Biochemist: The target is a DUF2202 domain-containing protein from Rhodospirillales: MTCRRDMEPCGCSTPEGHGRCLTDAARAALLAALDMEYRAAAVYEAVLRRFGPMPPFTHVLRSEQRHAAVLGALLEGHGVAAPPSSYDPAQVSLPASLWEACEAAAAGKEASAERYDRDLLPAAEGHEEVRTVFLRLRDAALHCQLPAFRHWIELHRREEPTGDAA

The starting nanobody, numbered sequentially like the target, is: QVQLVESGGRLVQTGGSLRLSCAASGDIFSIETIGWFRQAPGKEREFVAAILWATGTKYYADSVAGRFTISRDNAKNTVALQMNSLKPEDTAIYYCAAIDADGPVEGYAYWGQGTQVTVSS

Folding the sequences together gives this model.
Amino acid sequence: MTCRRDMEPCGCSTPEGHGRCLTDAARAALLAALDMEYRAAAVYEAVLRRFGPMPPFTHVLRSEQRHAAVLGALLEGHGVAAPPSSYDPAQVSLPASLWEACEAAAAGKEASAERYDRDLLPAAEGHEEVRTVFLRLRDAALHCQLPAFRHWIELHRREEPTGDAA
Amino acid sequence: QVQLVESGGRLVQTGGSLRLSCAASGDIFSIETIGWFRQAPGKEREFVAAILWATGTKYYADSVAGRFTISRDNAKNTVALQMNSLKPEDTAIYYCAAIDADGPVEGYAYWGQGTQVTVSS
Repeated sequence: MTCRRDMEPCGCSTPEGHGRCLTDAARAALLAALDMEYRAAAVYEAVLRRFGPMPPFTHVLRSEQRHAAVLGALLEGHGVAAPPSSYDPAQVSLPASLWEACEAAAAGKEASAERYDRDLLPAAEGHEEVRTVFLRLRDAALHCQLPAFRHWIELHRREEPTGDAA
Repeated sequence: QVQLVESGGRLVQTGGSLRLSCAASGDIFSIETIGWFRQAPGKEREFVAAILWATGTKYYADSVAGRFTISRDNAKNTVALQMNSLKPEDTAIYYCAAIDADGPVEGYAYWGQGTQVTVSS
């Protein structure tokens, strides 16, 4: 038996190797979640540069920065160096209007939550600490961030008179 | 209720500098953000720069980044826009605007009357 190399041993593996070592799938899921937060933050920063800082984008940007910090700390706690963001707000393509940017942000939060459910949570099976963080971020997207964008859209809905009112 | 009054707009030469000031008065304790917008004839109003009141964080439109600097003087409840390396494209009416943290409306609810900046060739 001389096969020795398909994979490097996990650096956290010990005889008692008790749940601290990330599987390849869980590590990839953590990195993907972090990338999602970095991308969202760059988009929101671009919105603020183009249209001026205002809620909900200021509050959601701050939340994405906190979420990225949490994911980075989780990676570091499992011996994985957290990469910095590779996204440049100046290179982000935005819709022509703030209203369209807000609709895109809402759709982005829906897609983010779906990705947690479909891909990231299953990949983190067996890693309760990681899954707990993923569930919190998914819930923040669905129950805090998405409603904030939808509320903004509703408040700024164009209402046109049905008659010839002056 | 918040009142905003801009001052400092005038004619300047290309490459010149100008400082705008915005004085805030009234129920200013709930101000979240004060910013500058501008509108050239026949164009939509566009964002220029803003400062978040609580943190002092500054935001700039890409078209003015590196040339304009926003600052505040909390003792005088004023916000200033230092405009350097002015270009003819900077010609516009400049408006001061504020977000009220306690207001029901998301976005800039209070606006000044505007001050004209003209940059000649």

Structural biologist: All structures and binding effects here come from computation, not measurement.

Biochemist: Is the design with T33I in CDR1, L52T in CDR2 and V105M in CDR3 a stronger predicted binder than the start?

Structural biologist: Yes, far stronger, and it becomes the running best. The start has no reliable pose. Now I33 rests on target P53, while M105 packs against target P55, P56, H151 and W152, its backbone hydrogen-bonding to H156. T52 makes no consistent contact. Larger nonpolar side chains plausibly suit these rings, though no replacement is isolated.

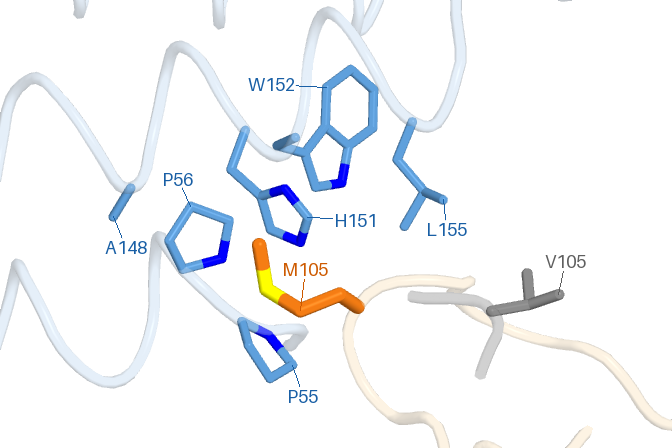
V105M near target P55, P56, H151 and W152, with the old side chain gray, the new orange and target residues blue. The close-ups each come from a single predicted structure, whose polar contacts are dashed; the text counts only contacts that most of the models share.

Biochemist: Is Y108F, in CDR3, bad news for binding?

Structural biologist: Yes, predicted binding weakens. Y108 packs on target M54 and hydrogen-bonds to the backbone of P53. Phenylalanine touches both but loses that bond, suggesting the hydroxyl helps position the binder. Binder Y59 and I99 also lose their contacts with target L48 and M54, respectively.

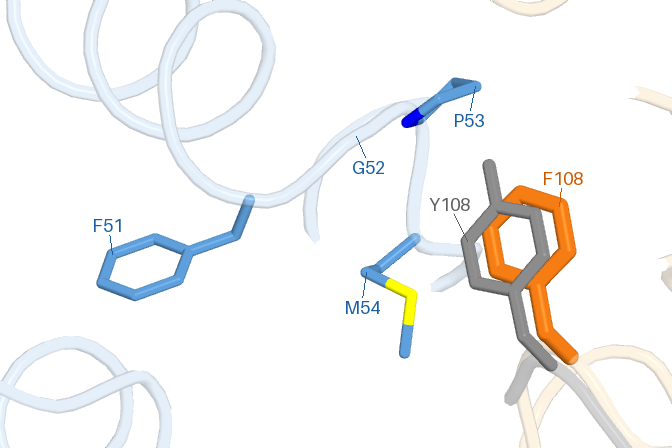
Y108F beside target F51, G52, P53 and M54.

Biochemist: With Y59R in CDR2, plus E106D and G107A in CDR3, is binding tightened or loosened?

Structural biologist: Greatly loosened in the model, with no dependable pose. In the running best, Y59 lies against target L48 and P53, while E106 and G107 only graze the helix carrying H156. A charge may suit that nonpolar patch poorly, but any of the three could be responsible.

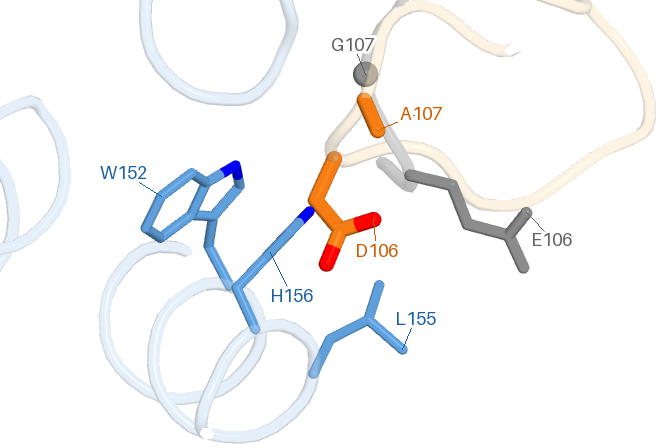
E106D and G107A near target W152, L155 and H156.

Biochemist: Judge A109I, in CDR3: does predicted binding drop?

Structural biologist: No, it climbs, making this the running best. Neither side chain steadily touches the target, and binder D62 loses some packing against target R49, so the contacts don't explain the gain.

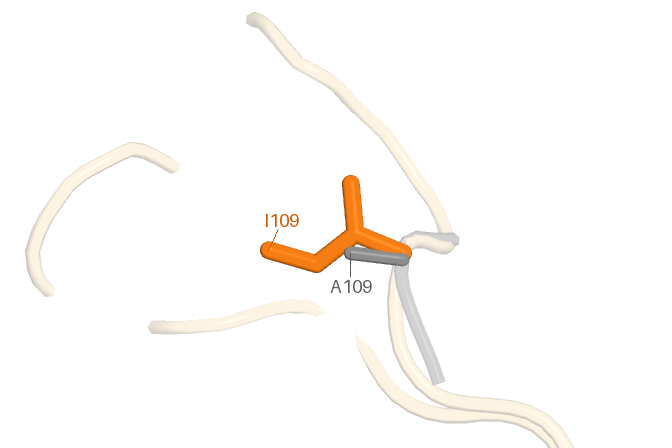
A109I, with no target residue close enough to draw.

Biochemist: Does Y59F with G107Y bind more strongly than the running best?

Structural biologist: No, it is predicted to be far weaker, without a credible pose. Position 59 keeps its ring but sheds its hydroxyl. G107 has no lasting target contact, yet glycine permits backbone shapes that other residues resist, which CDR3 may need.

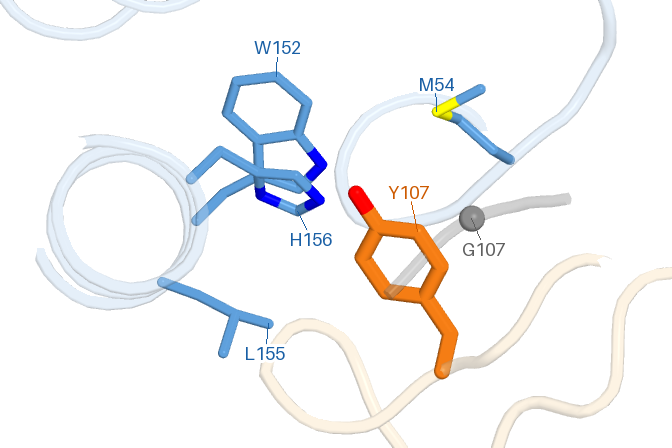
G107Y near target M54, W152, L155 and H156.

Biochemist: Is Y59F with G107A bad for binding?

Structural biologist: Yes, very bad in the prediction, and again no clear pose emerges. Tyrosine's bulk at 107 therefore cannot explain both results. The loss of the glycine, of the Y59 hydroxyl, or of both could.

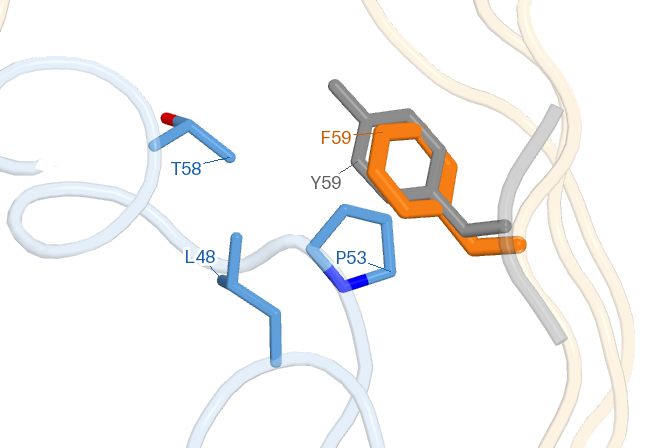
Y59F beside target L48, P53 and T58.

Biochemist: Do I33L and E106G tighten or loosen binding?

Structural biologist: They loosen it sharply, by the look of the model, and the pose changes. Leucine still packs on target P53, as isoleucine does. E106 brushes target L155 and H156, whereas G106 skims P55, P56, H59, A148 and W152. A second consecutive glycine might make CDR3 too flexible, though I33L may contribute.

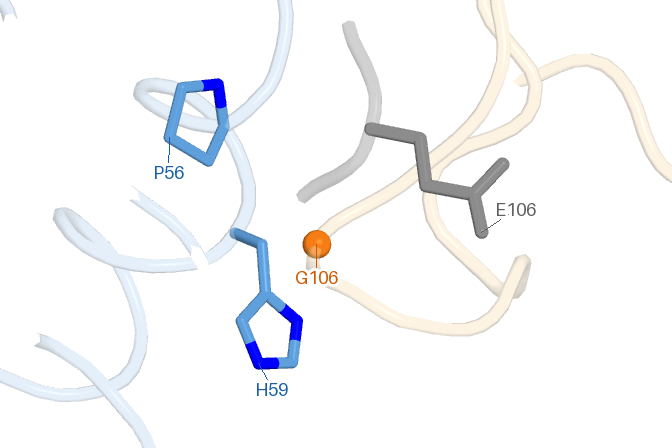
E106G near target P56 and H59.

Biochemist: Take I99F and G107Y, both in CDR3: does binding drop?

Structural biologist: Yes, predicted binding drops steeply, leaving no trustworthy pose. I99 sits against target M54, where a rigid ring may not fit. But G107 is replaced too, so the cause is uncertain.

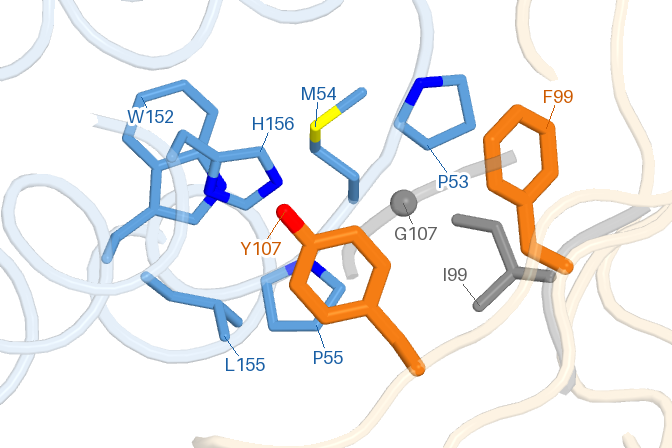
I99F and G107Y near target P53, M54, P55 and W152.

Biochemist: Is the design with I33W, Y59V and, in CDR3, P104I stronger than the running best?

Structural biologist: No, it is modelled as weaker, in a shifted pose. W33 adds target T58 to the P53 contact, but the small V59 merely brushes target L48 and R49. I104 trades target P55 for H59, A148 and a backbone hydrogen bond to W152.

Binder E32 gains a salt bridge to target R62, binder F37 meets target M54, and binder I99 slides from M54 to P53. Meanwhile, binder D62 loses its salt bridge to target R49, and M105 leaves target P55. The new contacts apparently don't repay the losses.

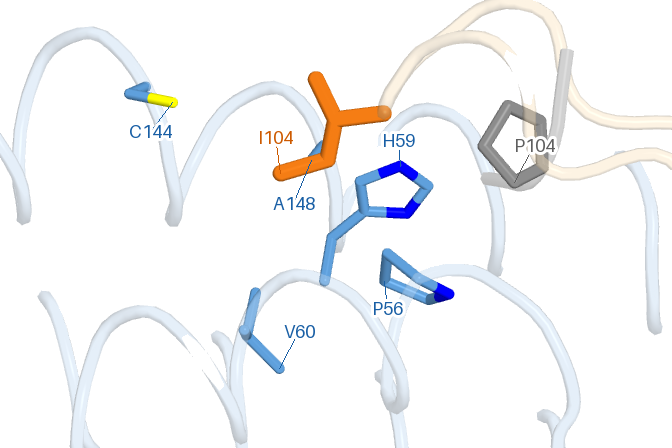
P104I near target P56, H59 and A148.

Biochemist: Is P104R with Y108F bad news?

Structural biologist: Yes, predicted binding falls. R104 keeps proline's contact with target P55, and also packs on and hydrogen-bonds to target H59. Binder D62 regains packing on target R49. However, F108 again lacks the bond to target P53, and I99 leaves target M54. That echoes Y108F alone, making it the likelier cause.

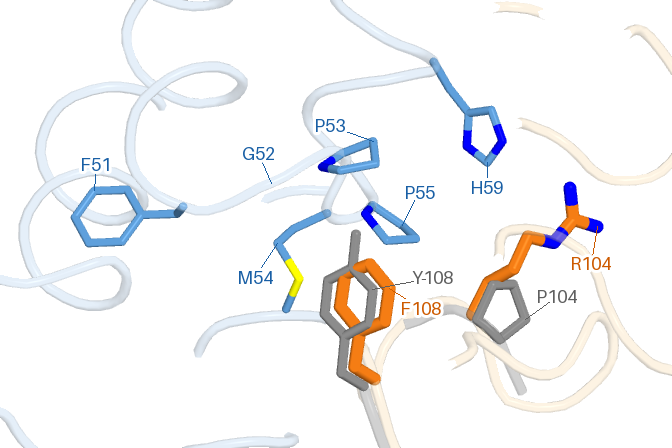
Y108F and P104R near target P53, M54, P55 and H59.

Biochemist: With E106W and Y108W, is binding tightened or loosened?

Structural biologist: Much loosened, the model suggests, with no convincing pose. Two bulky rings replace a glutamate that scarcely touches the target and the tyrosine bonded to target P53. Crowding or the loss of that hydroxyl could explain it.

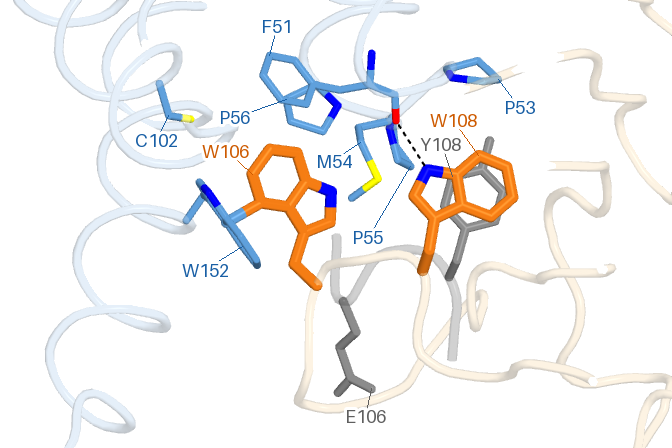
Y108W and E106W near target P53, M54, P55 and W152.

Biochemist: Judge Y59W, P104R and Y108Q together: does binding drop?

Structural biologist: No, predicted binding holds about steady in a different pose, and the running best stays. W59 keeps the packing on target P53 and hydrogen-bonds to the backbone of L48. R104 only grazes target H59, while Q108 leaves target P53 and M54 to skim P55 and W152. Tryptophan's new bond may compensate, so neither tyrosine looks indispensable in every pose.

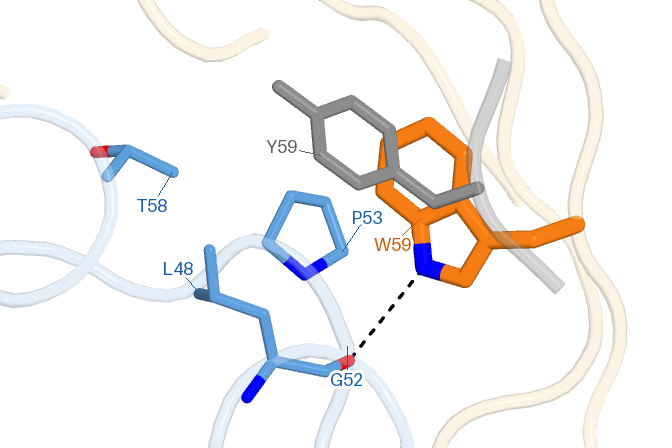
Y59W beside target L48, G52, P53 and T58.

Biochemist: Is I28T, in CDR1, with P104R stronger than the running best?

Structural biologist: Yes, stronger in the prediction, and both replacements are carried forward. Position 28 has no stable target contact either way, and R104 packs on target P55 as proline does. The contacts don't reveal why it improves, or which replacement helps.

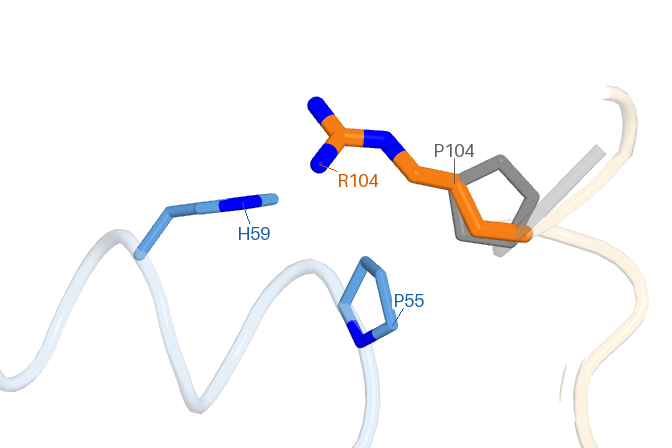
P104R beside target P55 and H59.

Biochemist: Is G103R, in CDR3, bad for predicted binding?

Structural biologist: No, neither good nor bad, so it isn't kept. Neither residue holds a contact with the target, which probably explains the tolerance for a large charged side chain.

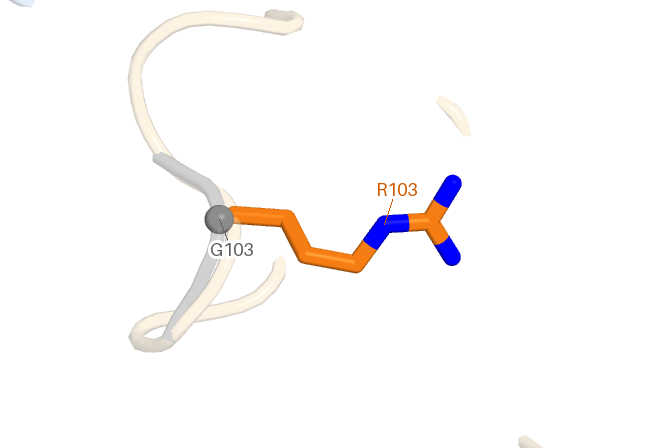
G103R, with no target residue within drawing range.

Biochemist: Do R104P and M105A tighten or loosen binding?

Structural biologist: They loosen it greatly in the model. The restored proline still rests on target P55. A105 keeps the backbone bond to target H156 but loses all of methionine's packing on P55, P56, H151 and W152. Since earlier running bests carry P104, that lost packing is probably the main cost.

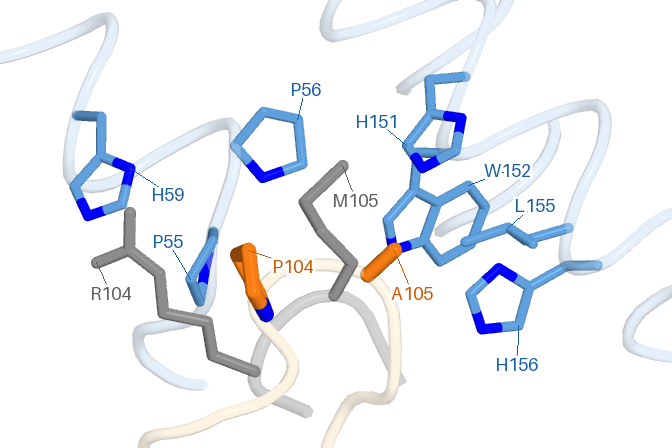
M105A and R104P near target P55, P56, H151, W152 and H156.

Biochemist: Consider A50I, in CDR2, with I99L: does binding drop?

Structural biologist: Yes, predicted binding plunges, and no reliable pose remains. In the running best, A50 sits against target P53 and I99 against target M54. Isoleucine may overfill the first spot, or leucine's different branching may misfit the second.

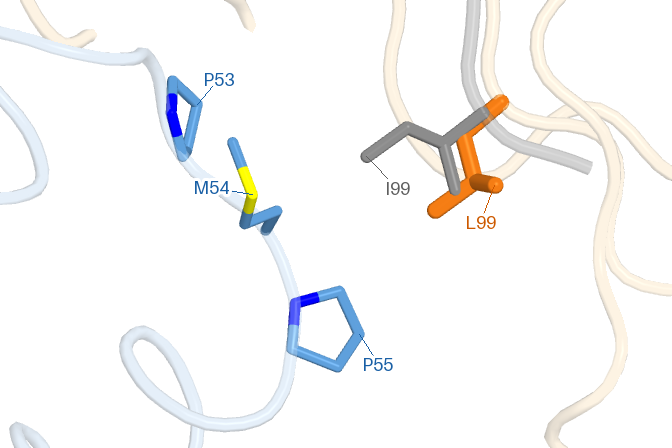
I99L beside target P53, M54 and P55.

Biochemist: Which design is best overall?

Structural biologist: The one carrying I28T, T33I, L52T, P104R, V105M and A109I. Its interface is confidently modelled, and its predicted binding is far better than the start's: QVQLVESGGRLVQTGGSLRLSCAASGDTFSIEIIGWFRQAPGKEREFVAAITWATGTKYYADSVAGRFTISRDNAKNTVALQMNSLKPEDTAIYYCAAIDADGRMEGYIYWGQGTQVTVSS

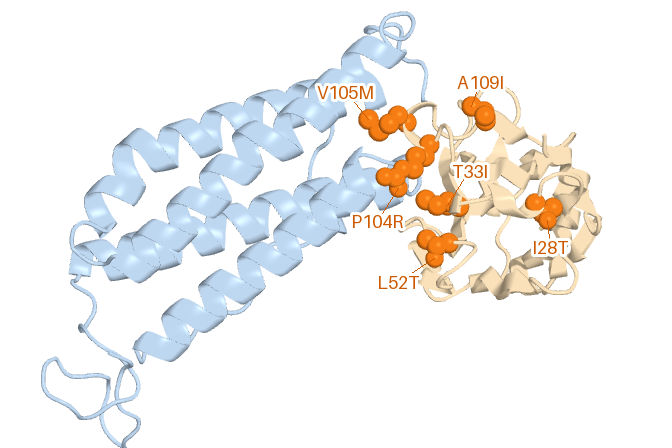
The final complex, with the target pale blue, the binder pale orange and side chains differing from the start as orange spheres.

Biochemist: What does this target want from a binder?

Structural biologist: The predictions favor close, largely nonpolar packing around the target's loop from G52 to P55. Binder I33, the small A50 and the aromatic Y59 gather around target P53, as does framework F47, which also touches target R49, F51 and G52. Binder I99 covers target M54, and arginine or proline at 104 meets P55. A long nonpolar side chain at 105, here methionine, bridges that loop and the helix bearing target H151 and W152.

Polar contacts complete the fit: Y108 to the backbone of target P53, the M105 backbone to target H156, and acidic framework D62 to target R49.

The predictions argue against removing the Y108 hydroxyl and, with less certainty, against shortening M105. Designs that replace A50, I99, E106 or G107 all fare far worse, though always with other replacements present, so those positions call for caution without any one being proven essential.